Mutating a minibinder against phage protein gp55

The target is protein gp55 from an Escherichia phage.

Target sequence: FIAGNVWSNRAWEKRWADRDSAESSQKVNAQTAARMIEQGRIIARDEAVKNAKEKAAAARDASARLAGTVSQLQQQARKLATRLDAAKHTADLAAAVRGKTAGANAAVLADMLGSLAAEAKYYAERSDESYRAGMTCQRIYDSVRESNNQSGASQ

Starting binder sequence: SDKLKEAIDGFEESQEAAIDAGMSEEEIMEVLKEPVENVIEGLLEELPPSAREKVEGRVEEIREVLNS

This is the structural model for those sequences.
Amino acid sequence: FIAGNVWSNRAWEKRWADRDSAESSQKVNAQTAARMIEQGRIIARDEAVKNAKEKAAAARDASARLAGTVSQLQQQARKLATRLDAAKHTADLAAAVRGKTAGANAAVLADMLGSLAAEAKYYAERSDESYRAGMTCQRIYDSVRESNNQSGASQ
Amino acid sequence: SDKLKEAIDGFEESQEAAIDAGMSEEEIMEVLKEPVENVIEGLLEELPPSAREKVEGRVEEIREVLNS
């Protein structure tokens, strides 16, 4: 009659159960860490999107003000050119000469400032468009690459 | 911004006042130096720093005209 082997089987089954429980706890801890990493990525993404939206709004406002500036300076240049033509019809030669010279210089400066404003508007618009497109693509690429790198590093 | 709008209004007022006063070309360029610089400053403030570098060549052209 051999009864001792039954107790040995029970102890062996308990040790296997304890080992399986420890492995399950390690998997839960790893899953929790992976969720925290993913939550951190979501928070960083959301903050970057908010910053991009704020910068895009500021760039649109700057572009609108610059468009108004271009129109105003172009109108000023035309206005001064018209005044120069009117000065040509006066009998006062000295006043006509001064008006023509002043109008020509003012038109050159207004035109150059208008060109600067138009160039500034162009770069403000391209900075906003390039920033939004680049940030969106980069975040998508970074998310995919980070996921692949974590899987690859495990292998 | 309000600074850019103020600068443009000041530039236009200075141009018109100089023409109305019958100033010589040299007097007009001297009177307009500060108003033009204020407009340049206002335009640059509307741009992020990276875009300011893109327009520096144009800014230097204008400054050369003012100082020639």

All structures and effects described here come from computational prediction, and none has been confirmed by experiment.

1. The binder mutation E46D, in helix 2, is predicted to be damaging relative to the starting design. The original glutamate lies against target R65 and forms a salt bridge with it, whereas the aspartate candidate cannot be placed reliably on the target. Aspartate keeps the charge but is one methylene shorter, which suggests that reach matters here. The parent, meaning the best design so far, keeps E46.

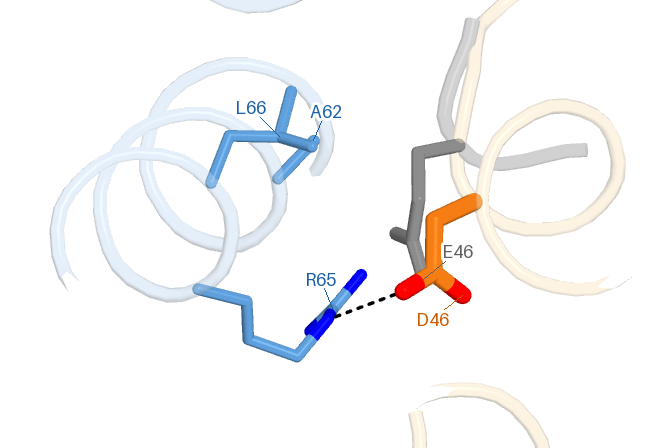
E46D near target A62, R65 and L66, with the old side chain in gray, the new one in orange and target residues in blue. Only one of the repeated predictions is pictured each time, with dashes for its possible hydrogen bonds; only those that persist from model to model count as bonds in the text.

2. L47W, in the loop between binder helices 2 and 3, is expected to reduce affinity. The leucine rests against target A120 and A124, and with tryptophan no dependable binding arrangement emerges. These small alanines probably let the binder come close to the target helix, leaving too little room for an indole ring.

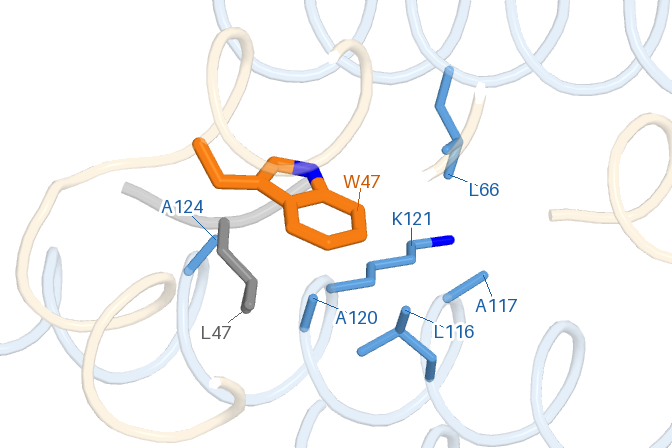
L47W near target A117, A120, K121 and A124, with the parent superimposed on the candidate.

3. With E12H/Q15M, both in helix 1, the modelled interaction gets weaker. In the parent, E12 hydrogen-bonds to target Q72, while Q15 hydrogen-bonds to target Q76 and the backbone of target A106. The candidate's position on the target is uncertain. Methionine cannot reproduce glutamine's hydrogen bonds, and histidine differs from glutamate in shape and charge, so either mutation could be responsible.

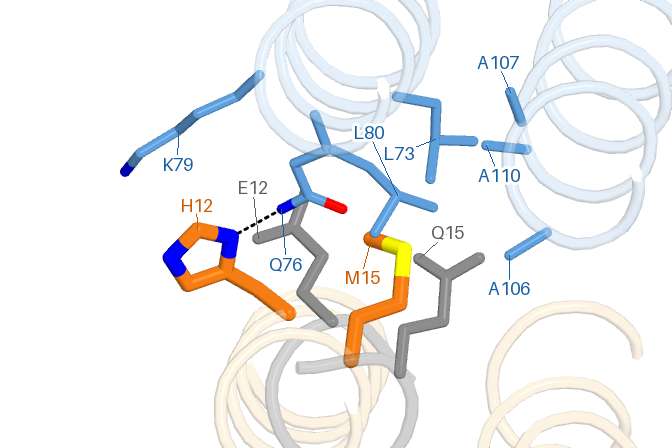
The E12H/Q15M candidate, with target residues including Q76, K79, L80 and A106.

4. The loop mutation L47I is predicted to be advantageous. Leucine touches target A120 and A124, while isoleucine touches only A120. Elsewhere, binder I8, M29 and V65 gain contacts with target L73, A106 and L109, respectively, while binder Q15 and L32 lose their packing against target A106 and L109. Isoleucine branches closer to the backbone without adding tryptophan's bulk, and may let the helices settle differently. This candidate becomes the parent.

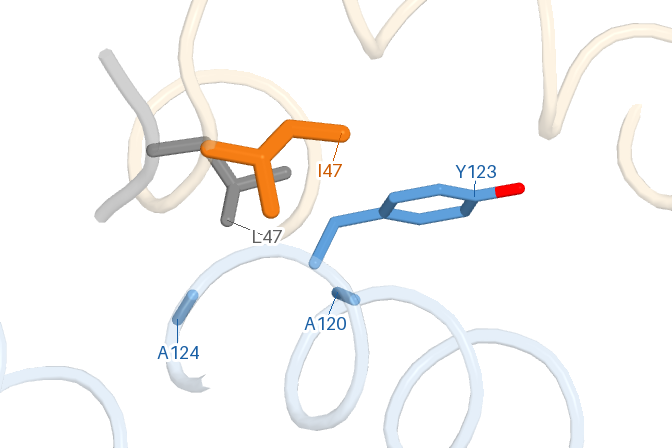
L47I beside target A120, Y123 and A124.

5. S50E, in helix 3, is predicted to be tolerated, performing about as well as the parent. Serine has no consistent partner on the target, whereas glutamate forms a salt bridge with target K55. Binder P48 also gains contact with target Y123, but binder E25 loses its hold on target N105, among other shifts. These changes may cancel, or the bridge may be worth little in competition with water. The parent is unchanged.

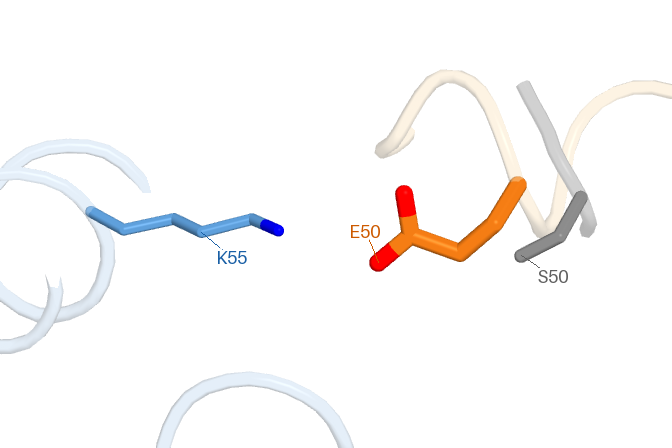
S50E and target K55.

6. V55I, also in helix 3, leaves the modelled interaction essentially unchanged. Valine contacts target L116, E119 and Y123, and the larger isoleucine keeps these while also reaching A120. Shifts elsewhere run both ways: binder I19 meets target L84, for example, while binder I8 leaves target L73. An added contact need not improve the interface as a whole, and the candidate is not adopted.

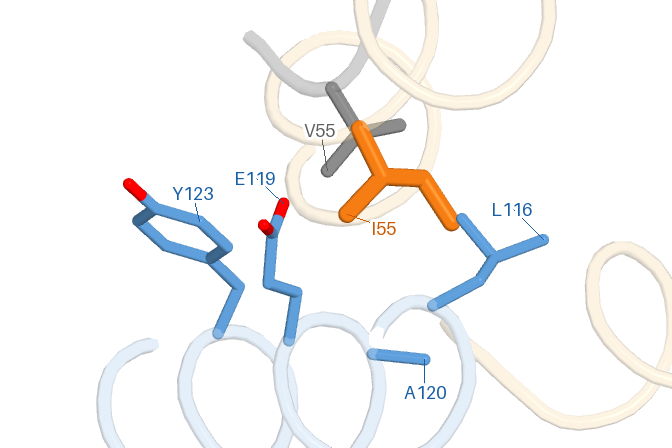
V55I among target L116, E119, A120 and Y123.

7. The combination S50E/V55I is expected to enhance affinity. Here E50, like the serine it replaces, has no lasting target contact, and I55 meets the same target residues as valine: L116, E119 and Y123. Binder Q15 regains its packing against target A106 as binder M29 loses it. These contacts do not explain the gain, which belongs to the pair, since neither mutation helps alone. Both join L47I in the new parent.

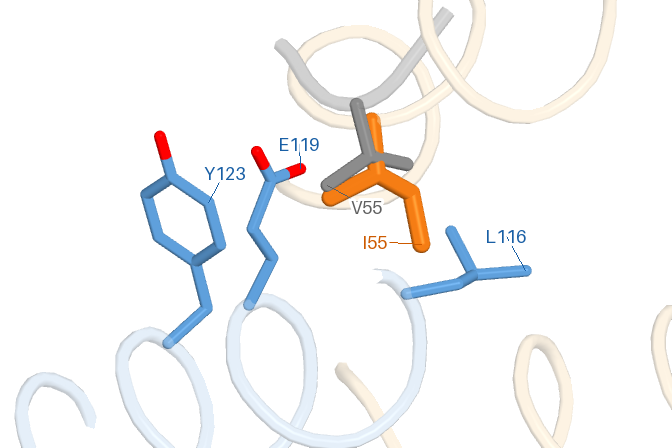
V55I in the S50E/V55I candidate, with target L116, E119 and Y123.

8. Q15Y, in helix 1, is predicted to be severely damaging. The glutamine links two target helices, hydrogen-bonding to Q76 and the A106 backbone while lying against L80. With tyrosine, the prediction offers no convincing complex. A rigid aromatic ring probably cannot fit this space or match the hydrogen bonds of the amide.

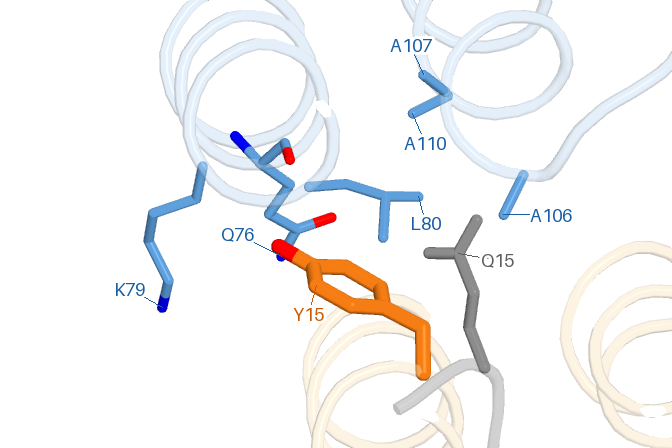
Q15Y with target Q76, K79, L80, A106, A107 and A110.

9. With G42A, in helix 2, the modelled interaction gets stronger. Neither glycine nor alanine makes a persistent contact with the target, so the contacts offer no explanation. Alanine favors helical structure more than glycine does, and may steady the segment that carries the binder's interface residues V39, L43 and E46. G42A is carried forward into the parent.

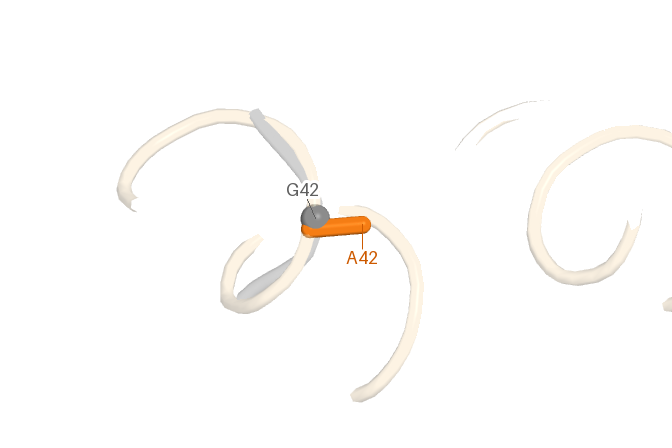
G42A, with no target residue near enough to be drawn.

10. P48T/R58L, which alters the loop and helix 3, is expected to reduce affinity sharply. The parent's P48 touches target S127, and its R58 runs along target S115, L116 and E119, forming a salt bridge with the last. No trustworthy placement is found for the candidate. Leucine cannot form that bridge, and removing proline may loosen the loop, but the two effects cannot be separated.

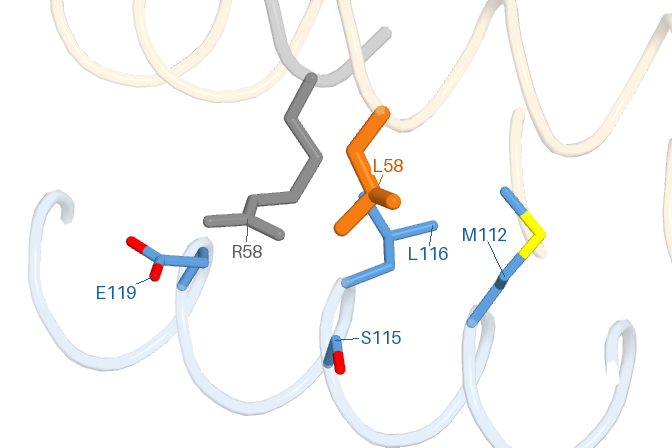
R58L in the P48T/R58L candidate, with target M112, S115, L116 and E119.

11. E12I, in helix 1, weakens the modelled interaction. Glutamate contacts target Q72 and Q76 and hydrogen-bonds to Q72, while isoleucine retains only the Q76 contact. Hydrogen bonds from binder D9, E16 and E25 to target Q72, Q76 and the N105 backbone, respectively, also disappear. New contacts, such as binder I28 with target A102, evidently do not compensate. The target's glutamines seem to need a partner that can share in their hydrogen bonding, and E12 stays.

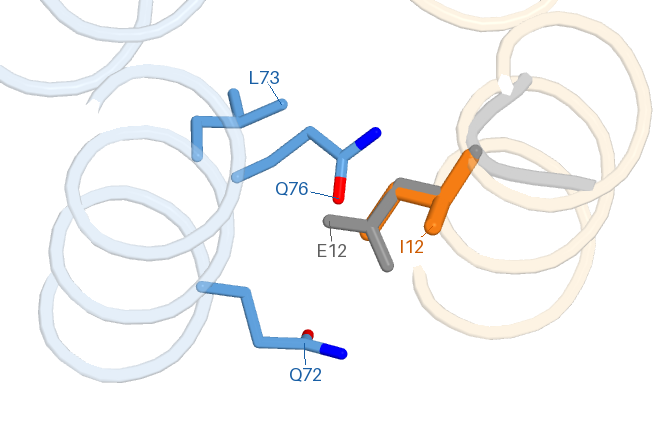
E12I beside target Q72, L73 and Q76.

12. F11L/I62W, in helices 1 and 3, is predicted to be highly damaging. In the parent, F11 nestles among target L73, L109, A110 and L113, and I62 meets target M112, L113 and L116. The candidate has no well-defined binding mode. Shrinking one side chain could leave a cavity on this hydrophobic surface and enlarging the other could crowd it, although neither mutation is tested alone.

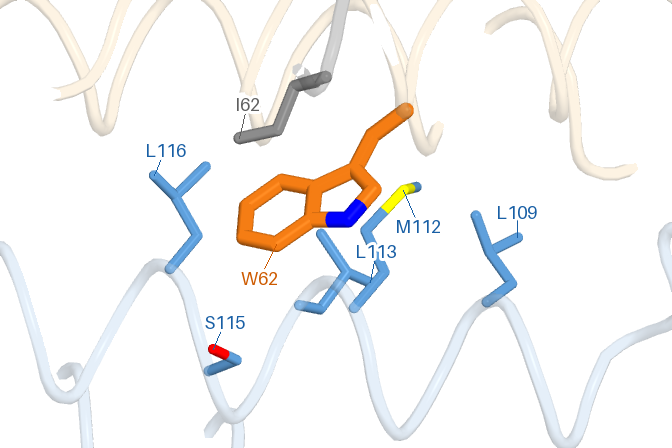
I62W in the F11L/I62W candidate, with target L109, M112, L113, S115 and L116.

13. Q15Y, now made in the parent carrying G42A, is expected to reduce affinity greatly. The parent's glutamine still touches target L80 and hydrogen-bonds to target Q76 and the A106 backbone, and the tyrosine candidate again cannot be positioned with confidence. The improvement in helix 2 apparently does nothing to accommodate a ring here.

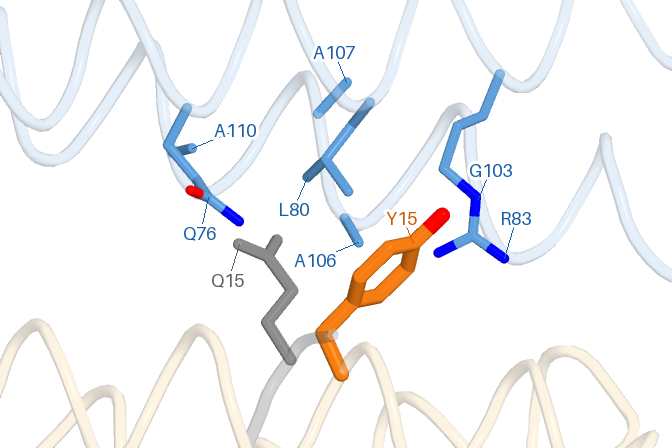
Q15Y with target residues including Q76, L80, R83, G103 and A106.

14. With D20Q, in helix 1, the modelled interaction gets much weaker. Aspartate forms a salt bridge with target R83, while the glutamine candidate's contacts are too uncertain to describe. Glutamine is polar but longer and uncharged, so the likely cost is the loss of charge pairing with the arginine. The parent retains D20.

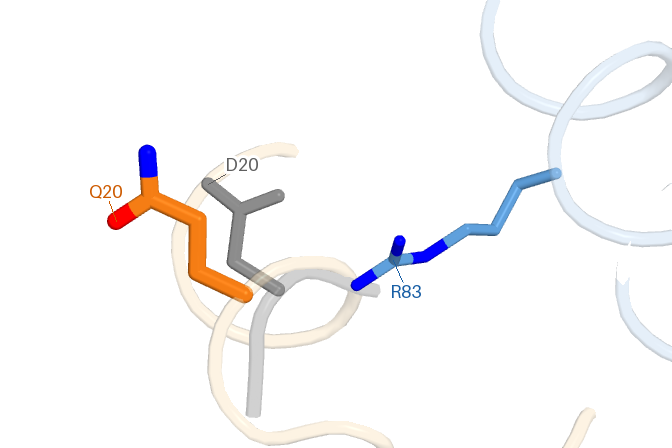
D20Q and target R83, with the parent superimposed on the candidate.

15. L43K, in helix 2, is predicted to be strongly damaging. Leucine sits against target L116 and A117, and lysine yields no reliable model of the complex. Burying a charged amino group against these nonpolar residues would probably strip away its water without supplying a partner. The candidate is set aside.

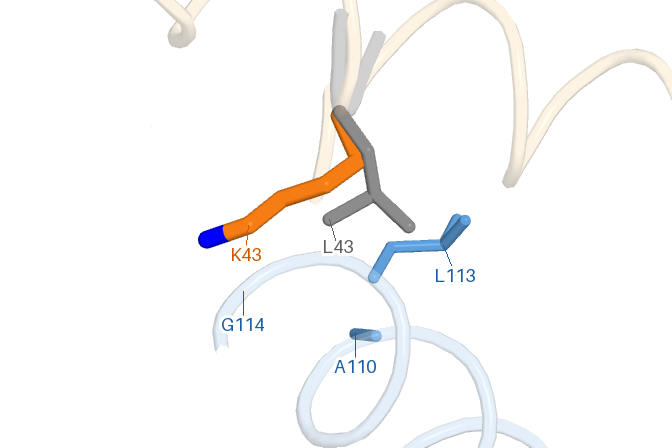
L43K near target A110, L113 and G114, with the parent superimposed on the candidate.

The best design overall is candidate 9, which carries G42A/L47I/S50E/V55I. Its modelled interaction is much stronger than that of the starting design, and its interface is predicted with moderate confidence.

Final binder sequence: SDKLKEAIDGFEESQEAAIDAGMSEEEIMEVLKEPVENVIEALLEEIPPEAREKIEGRVEEIREVLNS

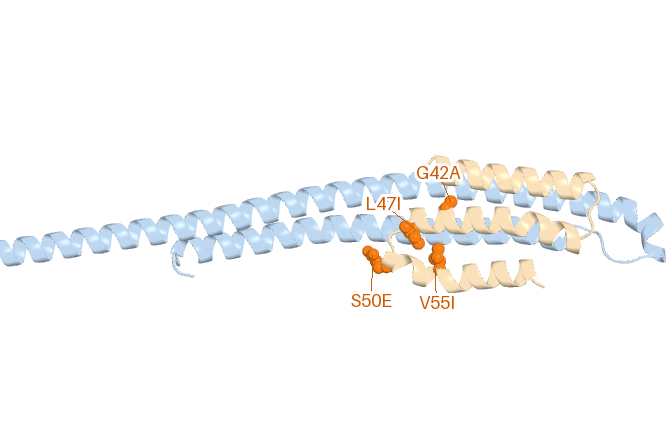
The final complex, with the target in pale blue, the binder in pale orange and the side chains of G42A/L47I/S50E/V55I as orange spheres.

The predictions favor a binder that covers the target's hydrophobic stripe of L109, M112, L113 and L116 with well-fitted nonpolar side chains. Binder F11, L43 and I62 lie on this surface, together with the untested M29, V36, V39, V59 and V65. Lysine at binder position 43 is disfavored, as is the paired size change F11L/I62W. At binder position 47, facing target A120, isoleucine is preferred to leucine, and tryptophan is best avoided.

Around this core, the predictions favor polar side chains of the appropriate length and charge: binder E12 for target Q72, binder Q15 for target Q76 and the A106 backbone, binder D20 for target R83, and binder E46 for target R65. Binder R58, paired with target E119, also appears worth keeping, although it is tested only together with P48. The changes to avoid in the binder are a nonpolar residue at 12, an aromatic ring at 15, a neutral amide at 20 and a shorter acid at 46. Finally, the predictions reward helix-favoring alanine at binder position 42 and the pairing of E50 with I55, even though these side chains reach no new target residue in the final design.